How does a binder grip a patch of protein that is both greasy and charged? The target here, a bacterial Rieske (2Fe-2S) protein, mixes aromatic rings with acidic side chains across its strands and loops. A partner has to cover the nonpolar parts without leaving polar groups stranded.

Target sequence: MNDDWHFAIDADEVDDEDVMPVELNGEEIAVYRVDDFFFATSDKCTHGDAYLSEGIVVGTVIECPLHQGRFCLKTGKALSAPVSAPIKTFDVKLDDGKVYVRLPRGDEE

Starting nanobody (VHH): QVQLQESGGGLVQAGSSLRLACAATGSSVRIYDMGWYRQAPGKQRGMVAIIEDDGEIKYADSVKGRFTISRDNAKNTVYLQMNSLKPEDTATYYCHADRNFTNEYSDEPNHYWGQGTQVTVSS

Predicted structure:
């Protein structure tokens, strides 16, 4: 059963040290590639009306385009001012060249 | 697929400096948290310094102010600069790579150890 895992994007559509936006079940998600590894976060920056998918990836850090706030892709932790709140991260897996993102199942309430 | 090789150990006098290097081969380690651990005879292996991929650094209390960890991702190498060495610093020093993700990932191991390099500090 794969009810938590959603196909997001083909792996070869995300360049190294780059990011692509996707929308999964109403969630705006950014999918990143660094070397052979993939990461996923909420695409909305926590500091303002900006999208992380429009920012710059350097190593495992994403820099928000609006105020250059930086976040760790592995943990979502805010790394520099002006940002202080973490961004949400999502589990990712790669299967047969396809990137999947795990979404919370909490819609059953 | 990551191999770690330490170098730079040796026998030195108290008060001297040494610089250890950990060269990684096989794959890039830029997404790994890198660290140095040490083990003296009859003791448990203990953390000396960790540099996370995001730049956060942690040190054991016994080495703060004397040791500096750094990384050069272009050379796939991590360094430990050890100043003001004391006899208590005598140990085998091990490099460690930890891919500490919250994400599910491939069948590769999550962490790797080097073979160690001996540091001996005489009084």
């Amino acid at each position: 059963m794969n009810d938590d895992w959603h196909f997001a994007i083909d792996a070869d559509e995300v360049d190294d040290e780059d990011v692509m936006p996707v929308e999964l079940n109403g969630e705006e998600i950014a999918v990143y590639r660094v070397d052979d590894f993939f990461f996923a976060t909420s695409d909305k920056c926590t500091h303002g009306d900006a999208y992380l998918s429009e920012g710059i990836v350097v190593g495992t850090v994403i820099e928000c385009p609006l105020h250059q706030g930086r976040f760790c892709l592995k943990t979502g932790k805010a790394l520099s001012a002006p940002v202080s709140a973490p961004i949400k991260t999502f589990d990712v897996k790669l299967d047969d060249g396809k990137v999947y993102v795990r979404l919370p199942r909490g819609d059953e309430e | 697929q990551v191999q770690l090789q330490e170098s730079g150990g040796g026998l030195v006098q108290a008060g001297s400096s040494l610089r250890l290097a950990c060269a990684a081969t096989g794959s890039s380690v830029r997404i790994y948290d890198m660290g140095w651990y040490r083990q003296a005879p009859g003791k448990q292996r203990g953390m000396v310094a960790i540099i996370e991929d995001d730049g956060e650094i942690k040190y054991a209390d016994s080495v703060k102010g004397r040791f500096t960890i750094s990384r050069d991702n272009a050379k796939n190498t991590v360094y430990l600069q050890m100043n003001s060495l004391k006899p208590e610093d005598t140990a085998t020093y091990y490099c460690h790579a930890d891919r500490n993700f919250t994400n599910e990932y491939s069948d590769e191991p999550n962490h790797y150890w080097g073979q160690g390099t001996q540091v001996t500090v005489s009084s």

Nothing here is measured in a lab: the structures are predicted, and each effect is judged from the computed interface. Residues are numbered sequentially along each chain, not by an antibody scheme. The starting nanobody, which the model cannot place confidently on the target, is the current lead until a candidate beats it.

## Candidate 1: N100L and F101T

Q: Is predicted binding gained or reduced with N100L and F101T?

A: Reduced. In the binder's CDR3 loop, an amide becomes a hydrocarbon and an aromatic ring becomes a small polar group. Neither design docks convincingly, so contacts cannot say which change is responsible.

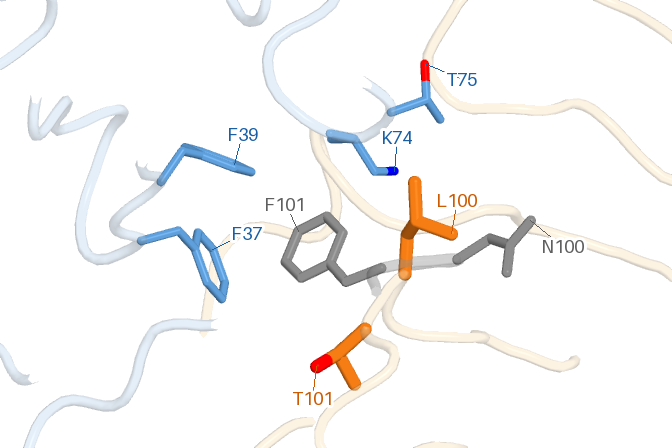
N100L and F101T near target F37, F39 and K74, with old side chains gray, new ones orange and target residues blue. Here and below, any dashes link polar atoms that lie close in one sampled model; some don't hold up in repeat predictions, and the text doesn't count them.

## Candidate 2: R99V and N103F

Q: Is the R99V, N103F variant a predicted improvement over the current lead?

A: No, it's a step backward. Both changes make CDR3 greasier, and one removes a positive charge. The pose stays uncertain, leaving no contacts to interpret.

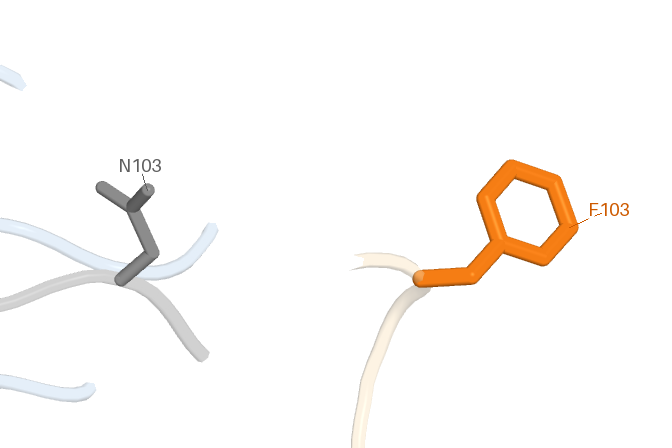
N103F, with the old binder overlaid on the new pose and no target residue close enough to draw.

## Candidate 3: Y32R

Q: What happens to predicted binding when the binder carries Y32R?

A: It probably deteriorates. A flexible, positive side chain replaces a ring in CDR1. That might seem to suit an acidic target, but no reliable pose emerges.

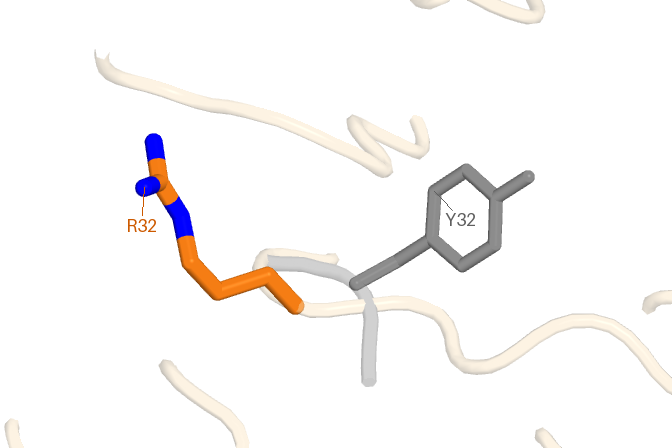
Y32R, with the old binder overlaid on the new pose and no target residue within drawing range.

## Candidate 4: I31W and Y105F

Q: Evaluate I31W with Y105F: better binder, worse binder, or equivalent?

A: A worse binder, by prediction. CDR1 gains a bulky ring and CDR3 loses a hydroxyl. Placement remains unresolved and the effects cannot be separated, so the starting design still leads.

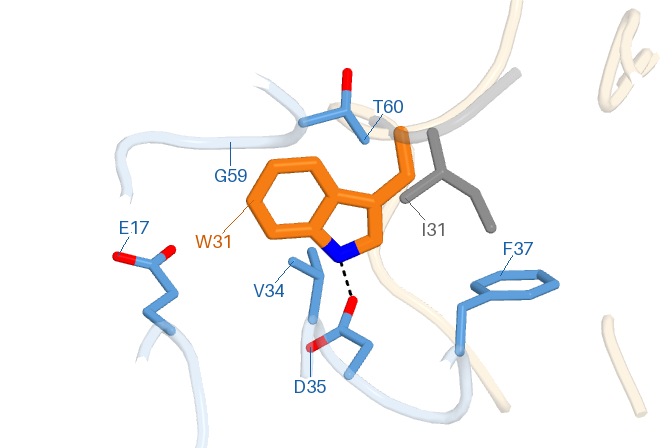
I31W near target V34, D35, F37 and T60.

## Candidate 5: Y32F

Q: Does Y32F gain or reduce predicted binding?

A: Binding is gained. The model now settles on a pose, with the binder's F32 against the target's F37, a strand residue. Phenylalanine is tyrosine without its hydroxyl, and since arginine also fared poorly here, this spot seems to prefer a purely nonpolar ring. Y32F becomes the current lead.

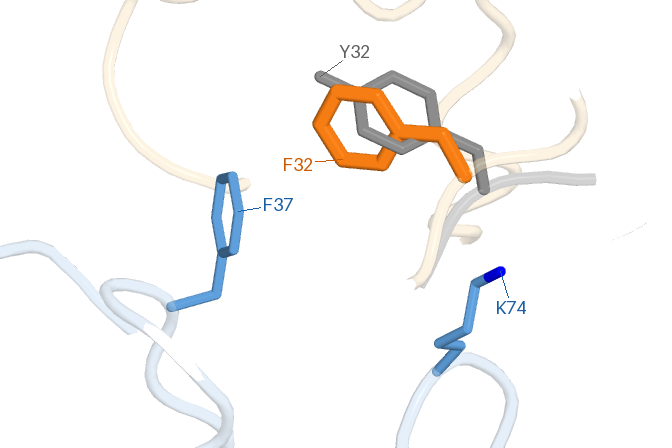
Y32F beside target F37 and K74.

## Candidate 6: I31L

Q: Is I31L expected to improve on the current lead?

A: No, it's a setback. The binder's I31, in CDR1, nestles against target F37, F39 and T60, while its backbone hydrogen-bonds to K74. With leucine, the model loses confidence in the pose. The two side chains are isomers, so the position of the branch probably matters.

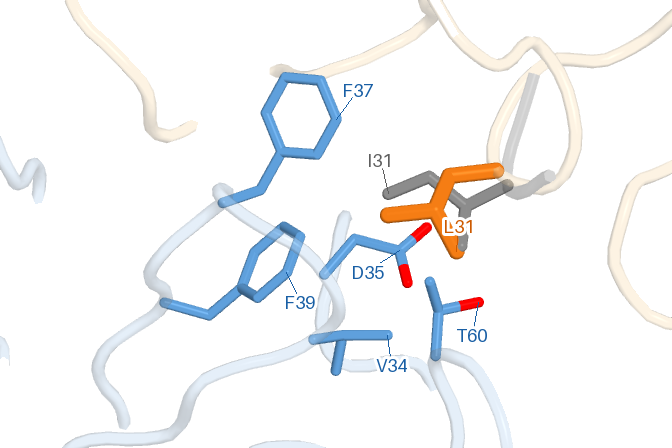
I31L among target V34, F37, F39 and T60.

## Candidate 7: Y105V

Q: What happens to modelled binding with Y105V?

A: It probably improves, by a large margin. The binder's Y105, in CDR3, only grazes target V92. Valine rests against target W5 and D91, and its backbone hydrogen-bonds to the backbone of V92. A compact side chain that favors extended conformations plausibly lets the loop lie along this strand.

Nearby, the binder's T102 gives up its hydrogen bonding to the target's K74 backbone. In exchange, binder N100 bonds to K74, and binder N103 reaches target F39 and the L73 backbone. The current lead now carries Y32F and Y105V.

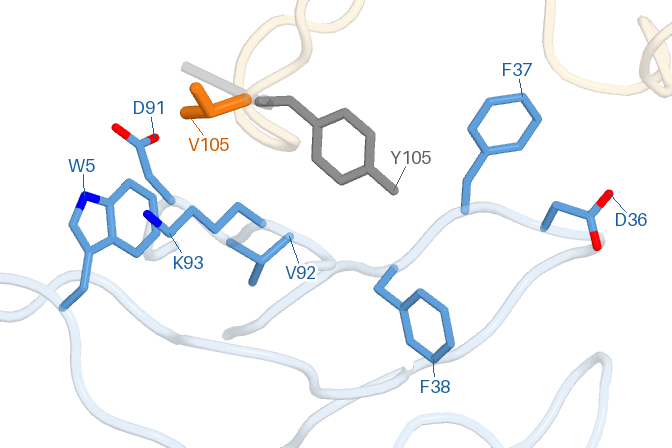
Y105V near target W5, D91 and V92.

## Candidate 8: S28Y

Q: Is S28Y predicted to be better, worse, or equivalent?

A: Much worse. The binder's S28, in CDR1, touches target D35 and hydrogen-bonds to it. Tyrosine keeps the touch but loses the bond, perhaps because its hydroxyl sits too far out. CDR3 also loosens, with N100 and N103 losing hydrogen bonds to target K74.

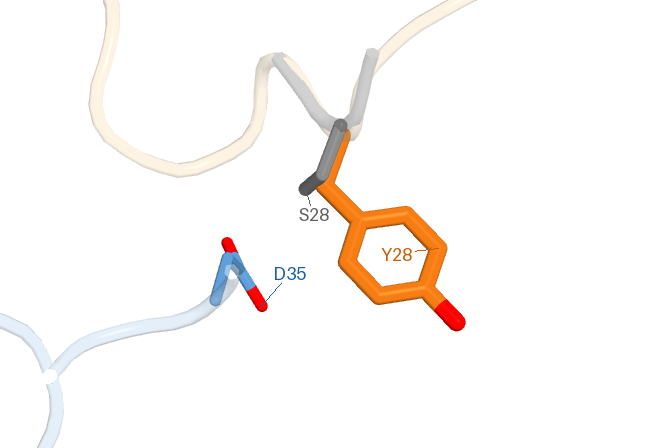
S28Y beside target D35.

## Candidate 9: F101Y

Q: Is computed binding gained or reduced with F101Y?

A: Sharply reduced. The binder's F101 lies against target F37, F39 and K74. Tyrosine adds a hydrogen bond to the target's F38 backbone but leaves F37. Despite new contacts elsewhere, binder I31 and N103 lose target F39, and N100 loses its bond to K74. Satisfying the hydroxyl may pull the ring out of its best packing.

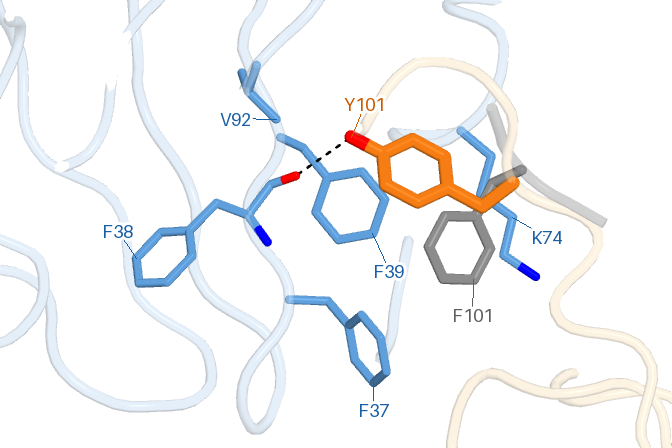
F101Y among target F37, F38, F39 and K74.

## Candidate 10: R30W

Q: Is the R30W variant a predicted advance on the current lead?

A: No, it's a big step backward. The binder's R30, in CDR1, forms salt bridges with target D16, E17 and D35. Tryptophan lies against target V34 and G59 instead. Its neighbors make new contacts with D35, but these apparently cannot replace a positive charge facing an acidic cluster.

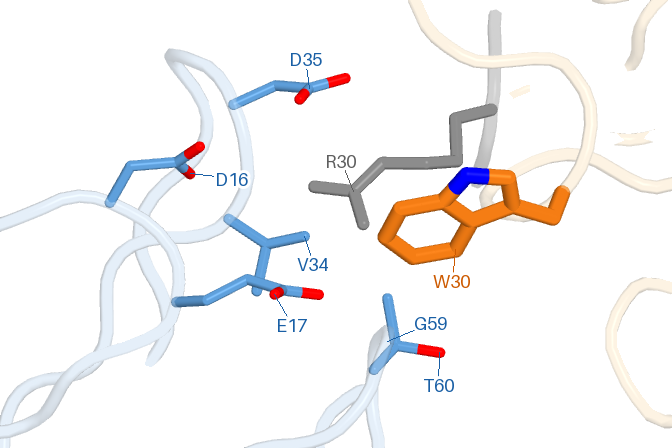
R30W near target D16, E17, V34, D35 and G59.

## Candidate 11: I31N

Q: How does predicted binding respond when the binder carries I31N?

A: It probably deteriorates badly. Isoleucine's fit against target F37, F39 and T60 gives way to an uncertain pose. Asparagine is similar in size but polar, and those rings offer its amide little to pair with.

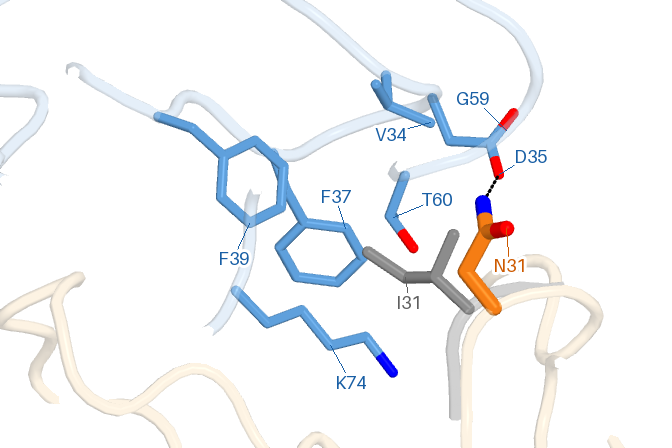
I31N near target F37, F39, T60 and K74.

## Candidate 12: V105D

Q: Evaluate V105D: is the predicted binder better, worse, or equivalent?

A: Far worse. Valine sits against target W5 and D91 and pairs backbones with V92, whereas the aspartate variant has no dependable pose. A negative charge next to D91 is likely repelled, and it makes a poor partner for the W5 ring.

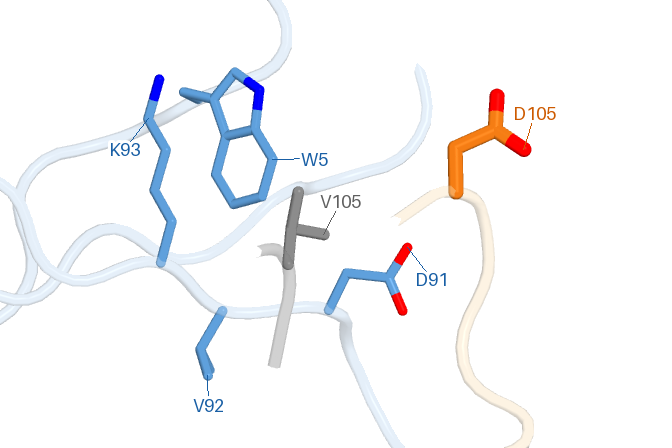
V105D overlaid on the earlier design's pose, near target W5, D91 and V92.

## Candidate 13: I31D

Q: Is predicted binding gained or reduced with I31D?

A: Greatly reduced. The model again cannot place the binder once isoleucine's packing is gone. Burying a charge against target F37 and F39 should be costly, and nearby target D35 may add repulsion.

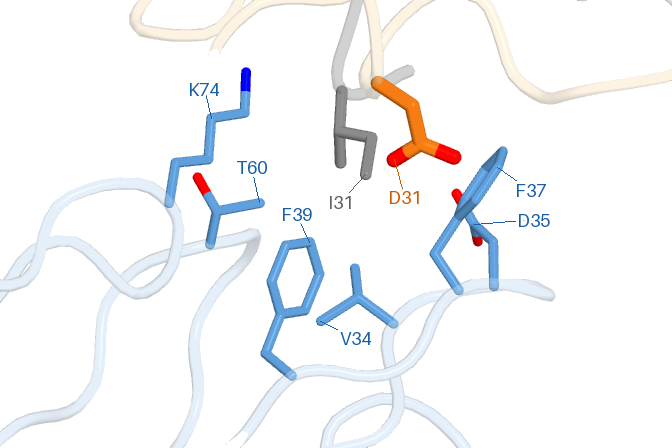
I31D overlaid on the earlier design's pose, near target D35, F37, F39 and T60.

## Candidate 14: N100G

Q: Does the N100G variant beat the current lead in predicted binding?

A: No, it falls behind. The binder's N100 hydrogen-bonds to target K74, while glycine makes no lasting contact. Binder N103 also slips off target F39 and the packing against K74. Losing the amide, and perhaps making the loop floppier, could explain both.

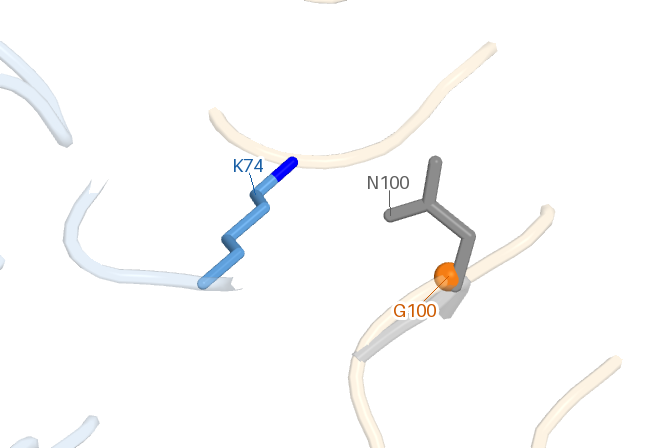
N100G beside target K74.

## Candidate 15: D53G and T102I

Q: What happens to modelled binding with D53G and T102I?

A: It probably deteriorates steeply. The binder's D53, in CDR2, hydrogen-bonds to target T60 and forms a salt bridge with K74, which glycine merely brushes. In CDR3, position 102 is marginal either way, skimming target D91 as threonine and K74 as isoleucine. Binder N103 also loses its hold on F39 and K74. The missing salt bridge is a natural suspect, but neither change is tested alone.

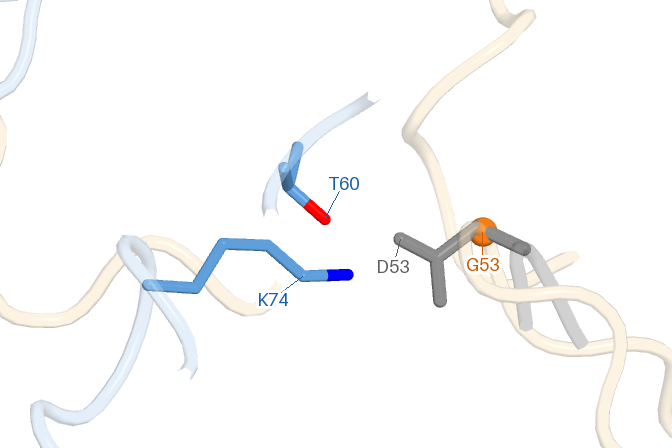
D53G near target T60 and K74.

## Candidate 16: I31L

Q: Evaluate I31L, now with V105 in place: better, worse, or equivalent?

A: A worse binder, the model predicts. This time the pose holds. Leucine keeps the packing on target F37, F39 and T60 and the backbone bond to K74, and it adds V34. The contacts don't explain the drop, though a subtler mismatch in shape could.

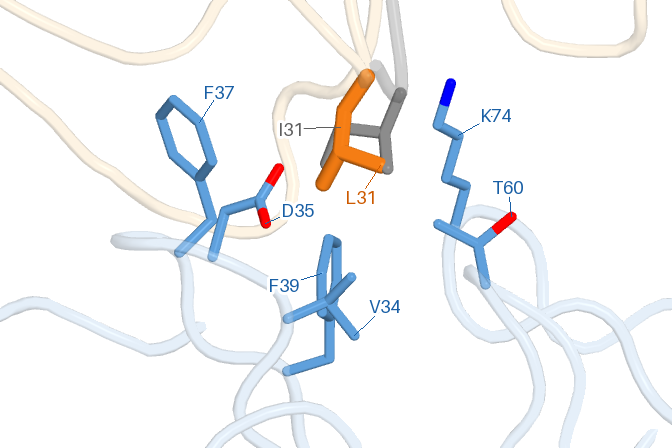
I31L near target V34, F37, F39, T60 and K74.

## Candidate 17: D53E and F101W

Q: Is predicted binding gained or reduced with D53E and F101W?

A: Gained, and by a lot. The binder's E53 keeps aspartate's hydrogen bond to target T60 and salt bridge with K74, and its longer chain also leans on T60. Binder W101 meets the same F37, F39 and K74 as phenylalanine, with a broader ring, although N103 loses F39. Each change plausibly fills space while preserving the chemistry, but neither can take the credit alone. Both are kept.

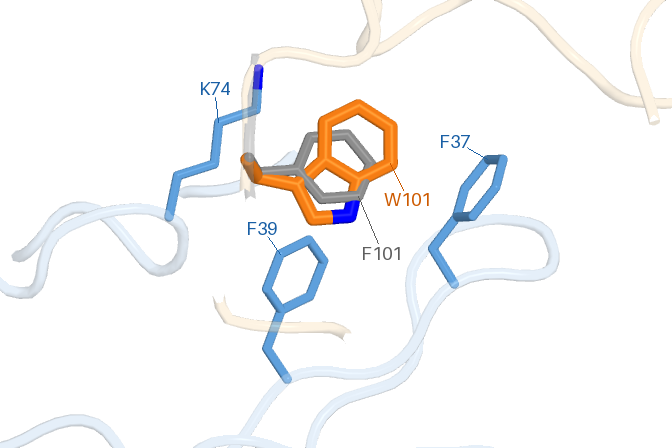
F101W against target F37, F39 and K74.

## What this target wants

The best design carries Y32F, D53E, F101W and Y105V. Its interface is confidently modelled, and its predicted binding is far better than that of the start.

Final sequence: QVQLQESGGGLVQAGSSLRLACAATGSSVRIFDMGWYRQAPGKQRGMVAIIEEDGEIKYADSVKGRFTISRDNAKNTVYLQMNSLKPEDTATYYCHADRNWTNEVSDEPNHYWGQGTQVTVSS

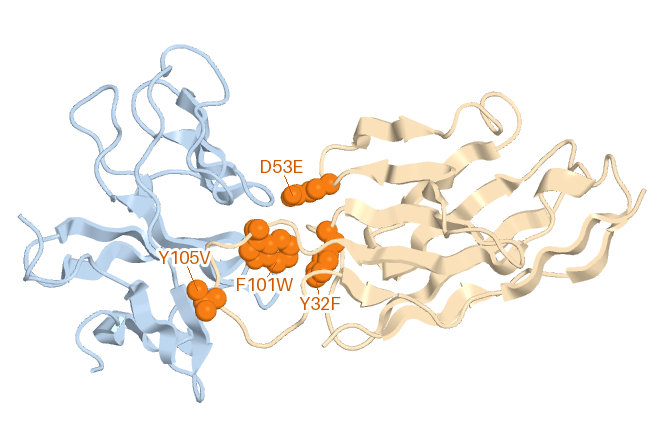
The final complex, with the target pale blue, the binder pale orange and side chains that differ from the start as orange spheres.

The predictions favor a nonpolar core over the target's F37 and F39, built from isoleucine at binder position 31, phenylalanine at 32 and a large ring at 101, where tryptophan does well alongside E53. They also favor a compact valine at 105, against target W5 and D91, with the CDR3 backbone paired to V92.

Around that core, they favor matched polar partners. Binder R30 faces target E17 and D35, and the small S28 hydrogen-bonds to D35. Target K74 is met by an acid at binder position 53 and by asparagines at 100 and 103.

The predictions argue against ring hydroxyls at 32 and 101, polar side chains or even leucine at 31, an acid at 105, and bulky aromatics in place of S28 or R30. On this surface, a new contact is not expected to help if it costs the existing packing or charge pairing.